Mutations in an antibody Fv directed at an EthD domain-containing protein

The binder covered a mixed surface of helices, strands and loops on an EthD domain-containing protein from Pseudomonadota. This surface combined hydrophobic side chains with polar and acidic ones, and included the target's N-terminus.

Target sequence: MIKVVTLLFKKPGLSKDEFRDYYENHHCQLGEKYLAPHALRYVRRYPILAGDGADDPEFDVMMEVWFENYHAMESAMGEMTTETAQAELSEDEEKLFDRDRTQSFIVDECESDLDVAEAQRDQEEL

Starting Fv: VH: QVQLVESGGGVVRPGRSLRLSCAASGFTLKDNNMNWVRQAPGKGLEWVAYIRTNPSKKYYRDSVKGRFTISRDDSKNTLYLQMNSLRTEDTAVYYCARDLDFDIDDRDSEDGDPVWGLGTTVTVSS VL: DIVMTQSPLSLSVTPGEPASISCRSSQSLQSYLDLNFLDWYLQKPGHSPQLLIYLATIRFSGVPDRFSGSGSGTEYTLKISRVEAEDVGVYYCMQTIQYPYTFGQGTKLEIK

This is the structural model for those sequences.
Amino acid sequence: MIKVVTLLFKKPGLSKDEFRDYYENHHCQLGEKYLAPHALRYVRRYPILAGDGADDPEFDVMMEVWFENYHAMESAMGEMTTETAQAELSEDEEKLFDRDRTQSFIVDECESDLDVAEAQRDQEEL
Amino acid sequence: QVQLVESGGGVVRPGRSLRLSCAASGFTLKDNNMNWVRQAPGKGLEWVAYIRTNPSKKYYRDSVKGRFTISRDDSKNTLYLQMNSLRTEDTAVYYCARDLDFDIDDRDSEDGDPVWGLGTTVTVSS
Amino acid sequence: DIVMTQSPLSLSVTPGEPASISCRSSQSLQSYLDLNFLDWYLQKPGHSPQLLIYLATIRFSGVPDRFSGSGSGTEYTLKISRVEAEDVGVYYCMQTIQYPYTFGQGTKLEIK
Repeated sequence: MIKVVTLLFKKPGLSKDEFRDYYENHHCQLGEKYLAPHALRYVRRYPILAGDGADDPEFDVMMEVWFENYHAMESAMGEMTTETAQAELSEDEEKLFDRDRTQSFIVDECESDLDVAEAQRDQEEL
Repeated sequence: QVQLVESGGGVVRPGRSLRLSCAASGFTLKDNNMNWVRQAPGKGLEWVAYIRTNPSKKYYRDSVKGRFTISRDDSKNTLYLQMNSLRTEDTAVYYCARDLDFDIDDRDSEDGDPVWGLGTTVTVSS
Repeated sequence: DIVMTQSPLSLSVTPGEPASISCRSSQSLQSYLDLNFLDWYLQKPGHSPQLLIYLATIRFSGVPDRFSGSGSGTEYTLKISRVEAEDVGVYYCMQTIQYPYTFGQGTKLEIK
């Protein structure tokens, strides 16, 4: 499984509500069009401010896309780099994102087995 | 053991044809994207041809288009490069290579590792 | 075709010293998801090429951590923090964003 995480920043001059409304009602449909044949998951995560005195998050949305393997990801990217796809995507992205601030990375996800951890804790308390 | 073994190289005159073979063992060829890469004597690496898991998706460098054909025989687990109308500038060591493909969840598997053969030498001279 | 230009083409390094190799592309190698489709290979003398770095920054499994990749868009760098004798060979960058895939000219690394 390949999990791509992208930190996205709204274009200066957009409100948070305008950004989210446009992304969820317009831009994500373009993403769905090109990702659906290849991706296992396509998720946008909007930060909610937590705690006292916290500043705004450094990013406005965290996007995740999951692929079965590297070749599935490469196939999706190949379709998105065509002239037809770029004509649609680039026009929309210029309205929405501060592209110079975008950060993307593949994650190595480490997941705890909480059932095993709970069982181990019970044994130690005996 | 995962291995690629090229054969079919030799010395031929300009205008003639050769067929290179690449026998794969330890993995299933049809499940992988495959390359031919060449290296002229004392020169750098040059990508030549590519076939995806969908074998109708084939790609070539411009200098070999119409002269070279990449193909595979799934029943023999063998990749081919048919080289027609050979020119002196086609003189090189030819490598077959399995592309990187990986699943982060299966880190102990070598099934997604890139693999290169040892190469087969093609000399085109009068 | 995307032209890949490496600098320097030859590098002579004292063992234990750092090395840096640049790769520049004629077009952006950055995808829609802002991944950079640039690989680094090492070809040791008498051997087939071996993958070091993919997606510009990610070390392939088993590659020592003294190798690191950086860059984005059209400019990329491979760094070796402390050169060892086994690092001798020719280093290639390769783009995989667009067919035909293309290599840089190669950078020969030698020990002083």

Residues were numbered sequentially along each chain, not by an antibody convention. All structures, and every judgment that binding rose, fell or held steady, came from computation rather than experiment. Each candidate was made from the current lead, initially the starting Fv, and compared with it.

(1) With light-chain I97L in place, the binder was predicted to underperform the current lead. Light-chain Ile97, in CDR-L3, had rested against Thr81 on a target helix, whereas the leucine form could not be placed reliably on the target. Leucine is as large and as hydrophobic as isoleucine but branches farther from the backbone, which suggested that shape mattered here. Isoleucine was kept.

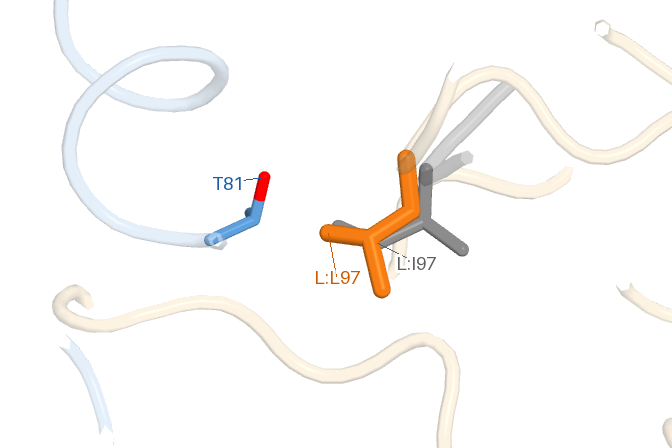
Light-chain I97L beside target Thr81, with the old side chain in gray, the new one in orange and the target in blue. Dashes in these pictures mark polar contacts in a single prediction; the text goes by what most predictions agree on, which may be fewer bonds.

(2) Predicted affinity for the target after light-chain D34G was greatly improved. In CDR-L1, Asp34 had packed against target Thr102, while glycine only grazed target Arg99, Thr102 and Ser104. The gains lay elsewhere: light-chain Tyr32 now packed against target His27 and made a backbone hydrogen bond to target Arg99, and heavy-chain Leu100 met target Tyr70. Removing a charged side chain and freeing the backbone may have let the loop settle more closely. This candidate became the current lead.

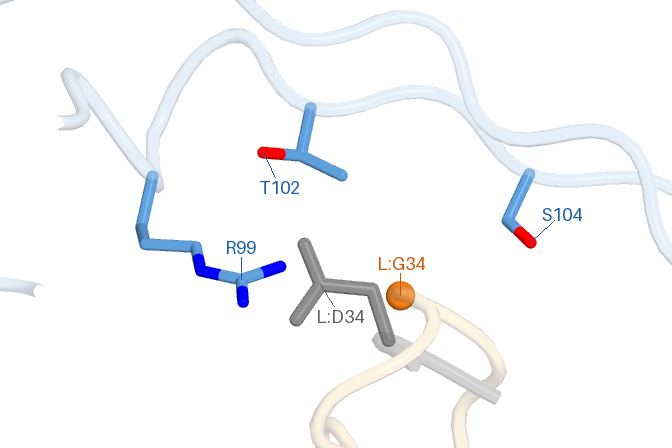
Light-chain D34G with target Arg99, Thr102 and Ser104.

(3) Against the target, the heavy-chain D101N + heavy-chain R107Y + light-chain L33S form was predicted to perform far worse than the current lead. In CDR-H3, Asp101 had engaged target Asn69, Tyr70 and His71, and Arg107 had formed a salt bridge with target Asp108. In CDR-L1, Leu33 had nestled among target Val4, Met63, Val65, Phe67 and Met77. No dependable binding mode emerged for the candidate. A small, polar serine seemed poorly suited to that hydrophobic cluster, although this comparison could not separate the three mutations. The set was discarded.

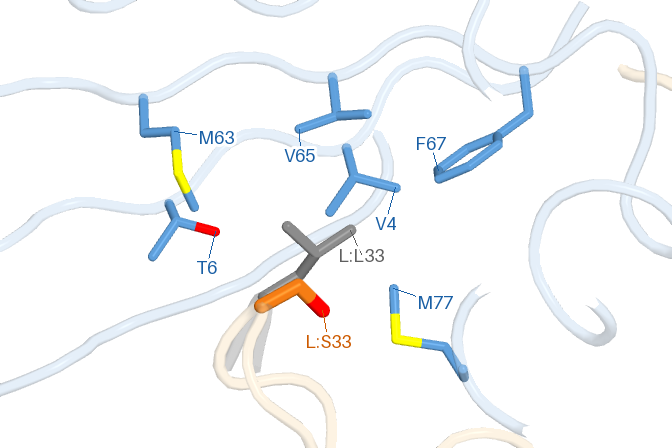
Light-chain L33S with target Val4, Thr6, Met63, Val65, Phe67 and Met77.

(4) With heavy-chain D101N alone in place, the binder was predicted to outperform the current lead. Like aspartate, asparagine packed against target Asn69 and His71 and hydrogen-bonded to His71 and to the backbone of Tyr70 and His71. Nearby backbone hydrogen bonds were rearranged: heavy-chain Asn33 gained one to target His71, heavy-chain Phe102 gained one to target Tyr70, and heavy-chain Leu100 lost one to target His71. A neutral amide, able to donate as well as accept hydrogen bonds, may have suited this stretch better than a carboxylate. The mutation was carried forward, and the result pointed to one or both of its companions as the cause of the loss in candidate 3.

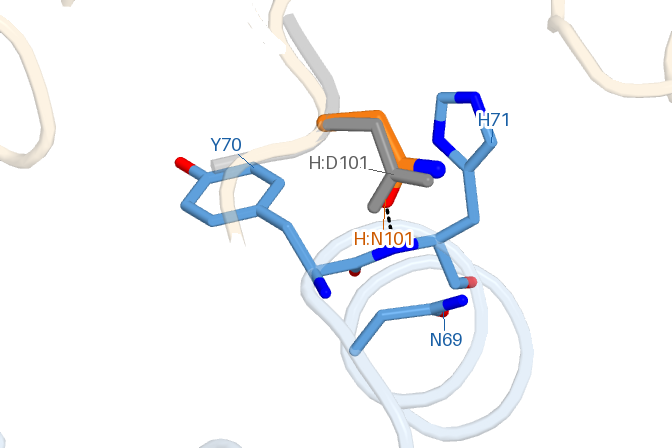
Heavy-chain D101N with target Asn69, Tyr70 and His71.

(5) Computed affinity after heavy-chain N33S + heavy-chain F102H + light-chain Y32F was sharply reduced. In CDR-H1, Asn33 had packed against and hydrogen-bonded to target His71, but serine held no lasting contact. In CDR-H3, Phe102 had lain against target Ile2 and Tyr70, whereas histidine merely brushed Tyr70. In CDR-L1, Phe32 lacked the tyrosine hydroxyl and lost the hydrogen bond to target His27, along with the backbone bond to target Arg99. It still touched target Met80 but exchanged Met77 and Glu93 for Gly31 and Leu89. The binder also shifted on the target, costing heavy-chain Asn101 and Ile104 some of their contacts. No single mutation could be blamed, and none was kept.

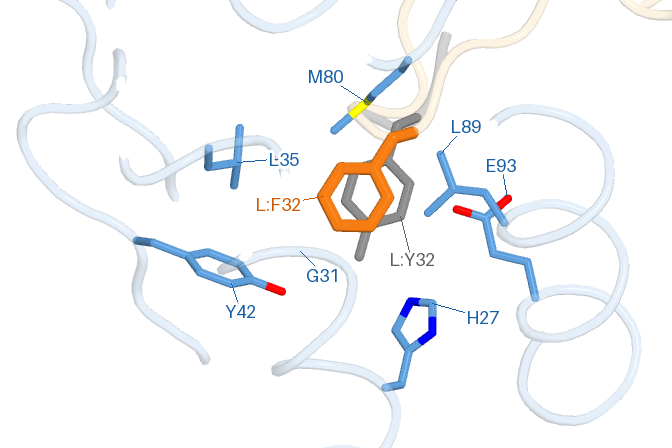
Light-chain Y32F amid target residues including His27, Gly31, Met80, Leu89 and Glu93.

(6) Against the target, the heavy-chain F102V + I104L + R107E form was predicted to perform on a par with the current lead. All three positions lay in CDR-H3. Val102 preserved the packing against target Ile2 and Tyr70 and the backbone bond with Tyr70. Leu104 kept the backbone bond with target Met1 but no longer touched target Asp108, and Glu107 replaced the salt bridge to Asp108 with a close approach of like charges. The salt bridge therefore appeared dispensable, unless the other mutations had offset its loss. The lead was unchanged.

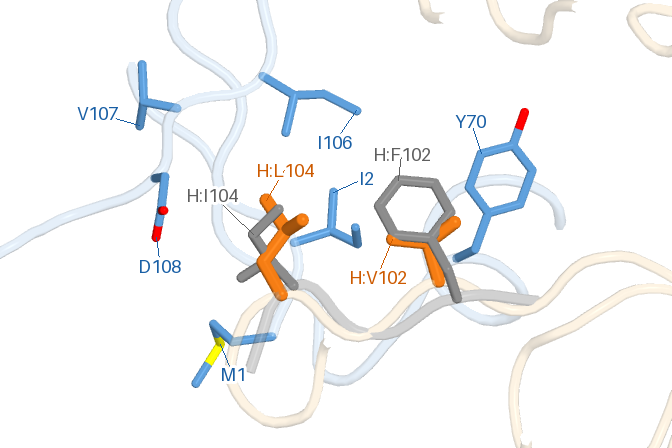
Heavy-chain I104L and F102V with target Met1, Ile2, Tyr70, Ile106, Val107 and Asp108.

(7) With heavy-chain F102W in place, the binder matched the current lead in predicted binding. Tryptophan retained the contact with target Ile2 and the backbone bond with target Tyr70, but gave up packing against Tyr70. Next to it, heavy-chain Asp103 gained packing against target Mtet1. The larger ring seemed to trade one contact for another without net benefit, and phenylalanine stayed.

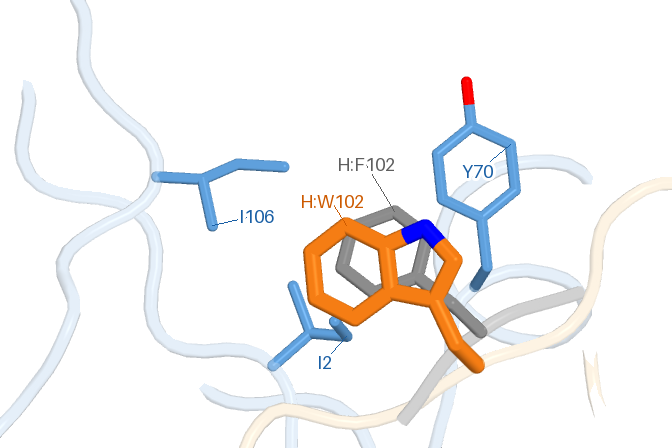
Heavy-chain F102W with target Ile2, Tyr70 and Ile106.

(8) Expected affinity after heavy-chain R107K + light-chain L33W + light-chain G34W was greatly reduced. In the lead, heavy-chain Arg107 paired with target Asp108, light-chain Leu33 occupied the hydrophobic cluster around target Val4 and Val65, and light-chain Gly34 skimmed target Arg99, Thr102 and Ser104. The candidate gave no trustworthy complex, so its contacts were unknown. Lysine preserved the positive charge, and crowding by adjacent tryptophans in CDR-L1 seemed the likelier cause, though no mutation was tested alone. All three were dropped.

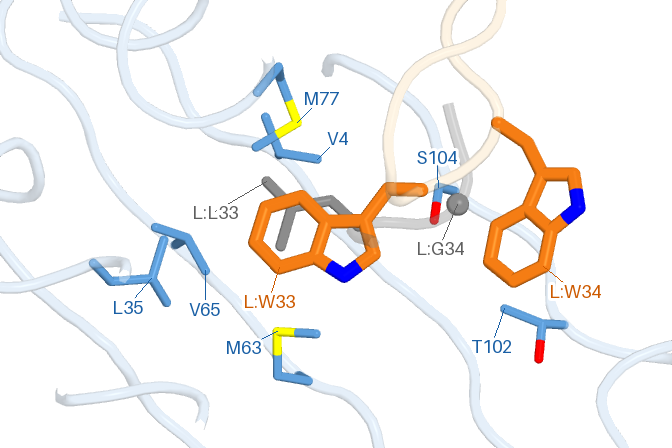
Light-chain L33W and G34W amid target residues including Val4, Met63, Val65, Met77, Thr102 and Ser104.

(9) Against the target, the heavy-chain Y50I form was computed to perform about as well as the current lead. Tyr50, in CDR-H2, had made only glancing contact with target Glu74, and isoleucine made no consistent contact at all. The position apparently contributed little to the interface, and the mutation was not adopted.

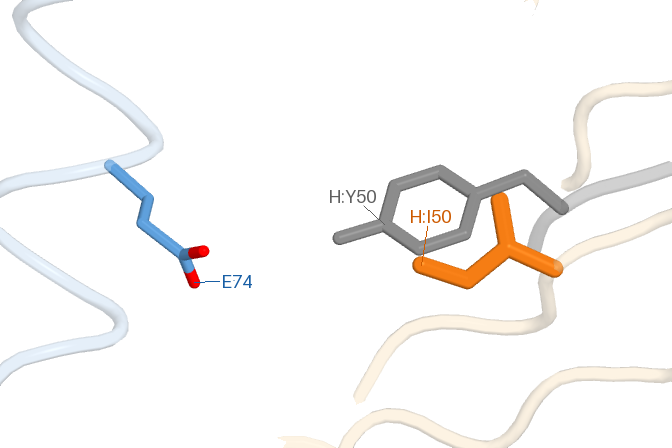
Heavy-chain Y50I with target Glu74.

(10) With heavy-chain N32D + light-chain F37H + light-chain L55F in place, the binder was predicted to underperform the current lead by a wide margin. Asn32 in CDR-H1 had scarcely reached target His71. By contrast, Phe37 in CDR-L1 had packed against target Met73, Glu74 and Met77, and Leu55 in CDR-L2 against target Tyr70 and Ile106. The candidate's position on the target was uncertain. A more polar ring beside the methionines, or a bulkier group beside Tyr70, might have spoiled the packing, but an effect of the added negative charge could not be excluded. The lead was retained.

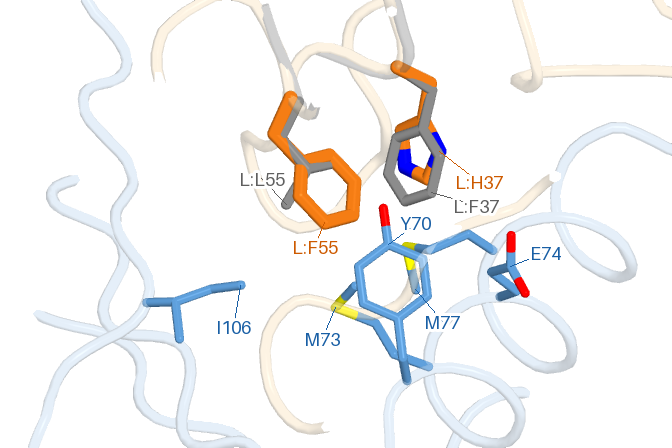
Light-chain F37H and L55F, overlaid on the earlier design's pose, with target Tyr70, Met73, Glu74, Met77 and Ile106.

(11) Modelled affinity after heavy-chain N32Y + heavy-chain R52K + light-chain Y101W was improved. In CDR-L3, Tyr101 had lacked a stable contact, whereas tryptophan packed against target Glu74. In CDR-H2, Lys52 kept arginine's hydrogen bond to target Ser75 but not the one to the backbone of target His71. In CDR-H1, Tyr32 lost asparagine's marginal contact with His71. Elsewhere, light-chain Ile97 gained packing against target Met77, and heavy-chain Phe102 lost its backbone bond with target Tyr70. The added CDR-L3 packing was a plausible source of the gain, but the individual contributions were unresolved. All three mutations entered the current lead.

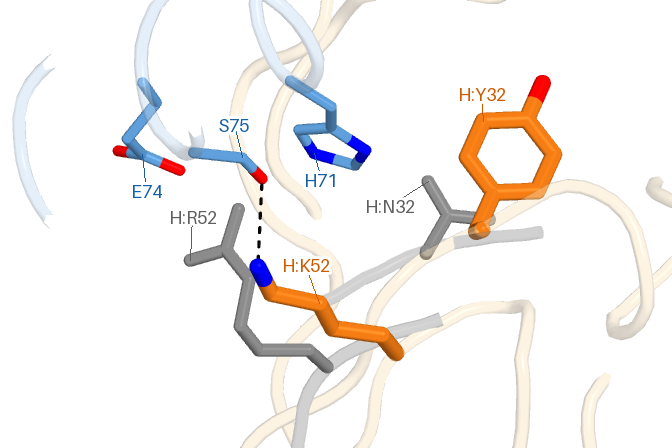
Heavy-chain R52K and N32Y with target His71, Glu74 and Ser75.

(12) Against the target, the heavy-chain D103S form was predicted to perform level with the current lead. At this CDR-H3 position, serine reproduced aspartate's hydrogen bond to the backbone of target Met1 and also packed against that residue. Heavy-chain Phe102 regained its backbone bond with target Tyr70. A short hydrogen-bonding side chain thus seemed sufficient, with or without a charge. Aspartate remained in the lead.

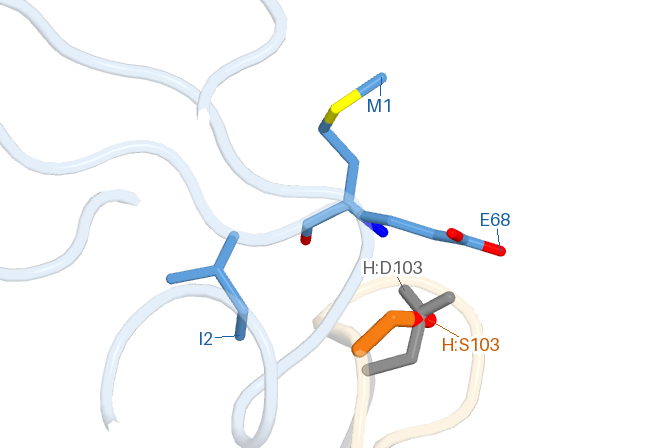
Heavy-chain D103S with target Met1, Ile2 and Glu68.

(13) With heavy-chain D103M in place, the binder fell far below the current lead in predicted binding. Methionine lost the hydrogen bond to the backbone of target Met1 and lay against target Met73 instead, while light-chain Tyr32 lost its packing against target Met77. Since serine had been tolerated, loss of charge was an unlikely explanation. More probably, the long nonpolar side chain gave up a polar anchor and disturbed the fit. The mutation was rejected.

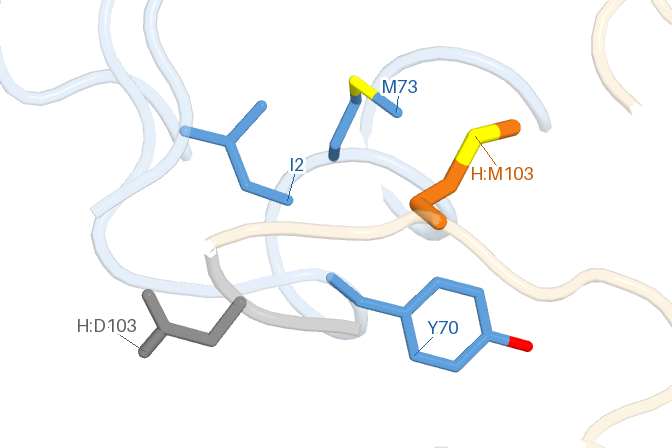
Heavy-chain D103M, with the old binder overlaid on the new pose, beside target Ile2, Tyr70 and Met73.

(14) Predicted affinity after light-chain I97E was reduced. Ile97 had packed against target Met77 and Thr81 and made a backbone hydrogen bond to Thr81, whereas glutamate hardly reached Thr81. Light-chain Tyr32 and Phe37 lost their packing against target Met77 and Glu74, respectively, although heavy-chain Phe102 recovered its backbone bond with target Tyr70. Together with the leucine result, this suggested that the site favored both the hydrophobicity and the shape of isoleucine, which was retained.

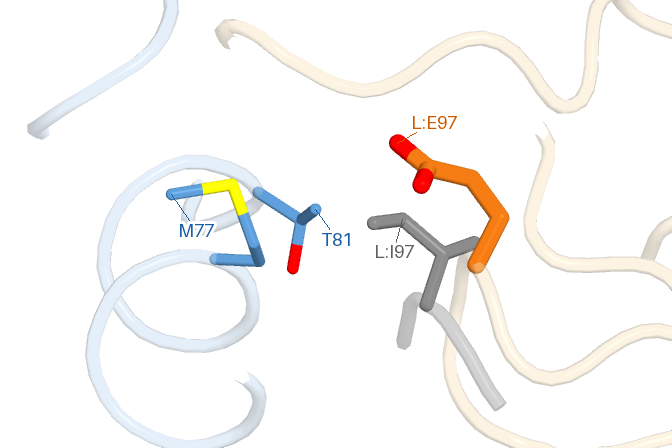
Light-chain I97E with target Met77 and Thr81.

The best design overall was candidate 11, which carried heavy-chain N32Y + R52K + D101N and light-chain D34G + Y101W. It was predicted to bind far better than the starting Fv, and its interface was modelled with confidence.

Final Fv: VH: QVQLVESGGGVVRPGRSLRLSCAASGFTLKDYNMNWVRQAPGKGLEWVAYIKTNPSKKYYRDSVKGRFTISRDDSKNTLYLQMNSLRTEDTAVYYCARDLNFDIDDRDSEDGDPVWGLGTTVTVSS VL: DIVMTQSPLSLSVTPGEPASISCRSSQSLQSYLGLNFLDWYLQKPGHSPQLLIYLATIRFSGVPDRFSGSGSGTEYTLKISRVEAEDVGVYYCMQTIQYPWTFGQGTKLEIK

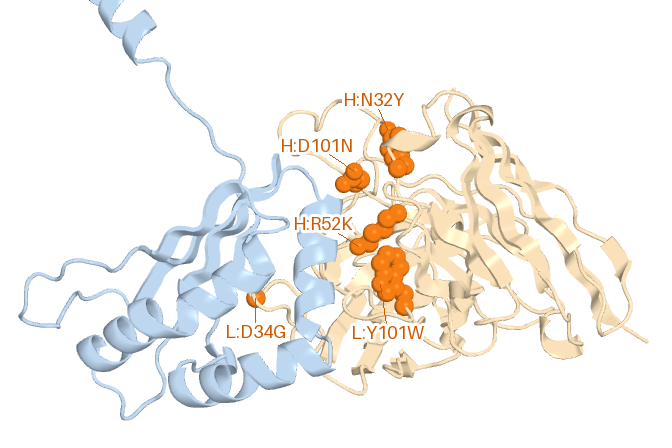
The whole final complex, with the target in pale blue, the binder in pale orange and the side chains that differ from the start as orange spheres.

In the light chain, the predictions favored closely fitting hydrophobic side chains: Leu33 in the cluster of target Val4, Met63, Val65, Phe67 and Met77, Phe37 and Ile97 along the helix bearing target Met77, and Leu55 against target Tyr70 and Ile106. Light-chain Leu35, never varied, added to this packing, and light-chain Tyr32 supplied a hydrogen bond to target His27. Of these positions, only 97 was tested alone. The clearest gain came from glycine at light-chain position 34, while tryptophan at light-chain position 101 was favored as part of a set with heavy-chain Tyr32 and Lys52.

In the heavy chain, the predictions favored a neutral amide at position 101 beside target Asn69 to His71, and a short hydrogen-bonding residue at 103 for the backbone of target Met1. Position 102 accepted hydrophobic side chains of different sizes, and neither Tyr50 nor the salt bridge from Arg107 appeared essential. The predictions argued against methionine at heavy-chain position 103 and leucine or glutamate at light-chain position 97. On the weaker evidence of combined mutations, they also argued against polar or oversized replacements in the light chain's hydrophobic contacts, and against removing the hydrogen bonds made by heavy-chain Asn33 and light-chain Tyr32.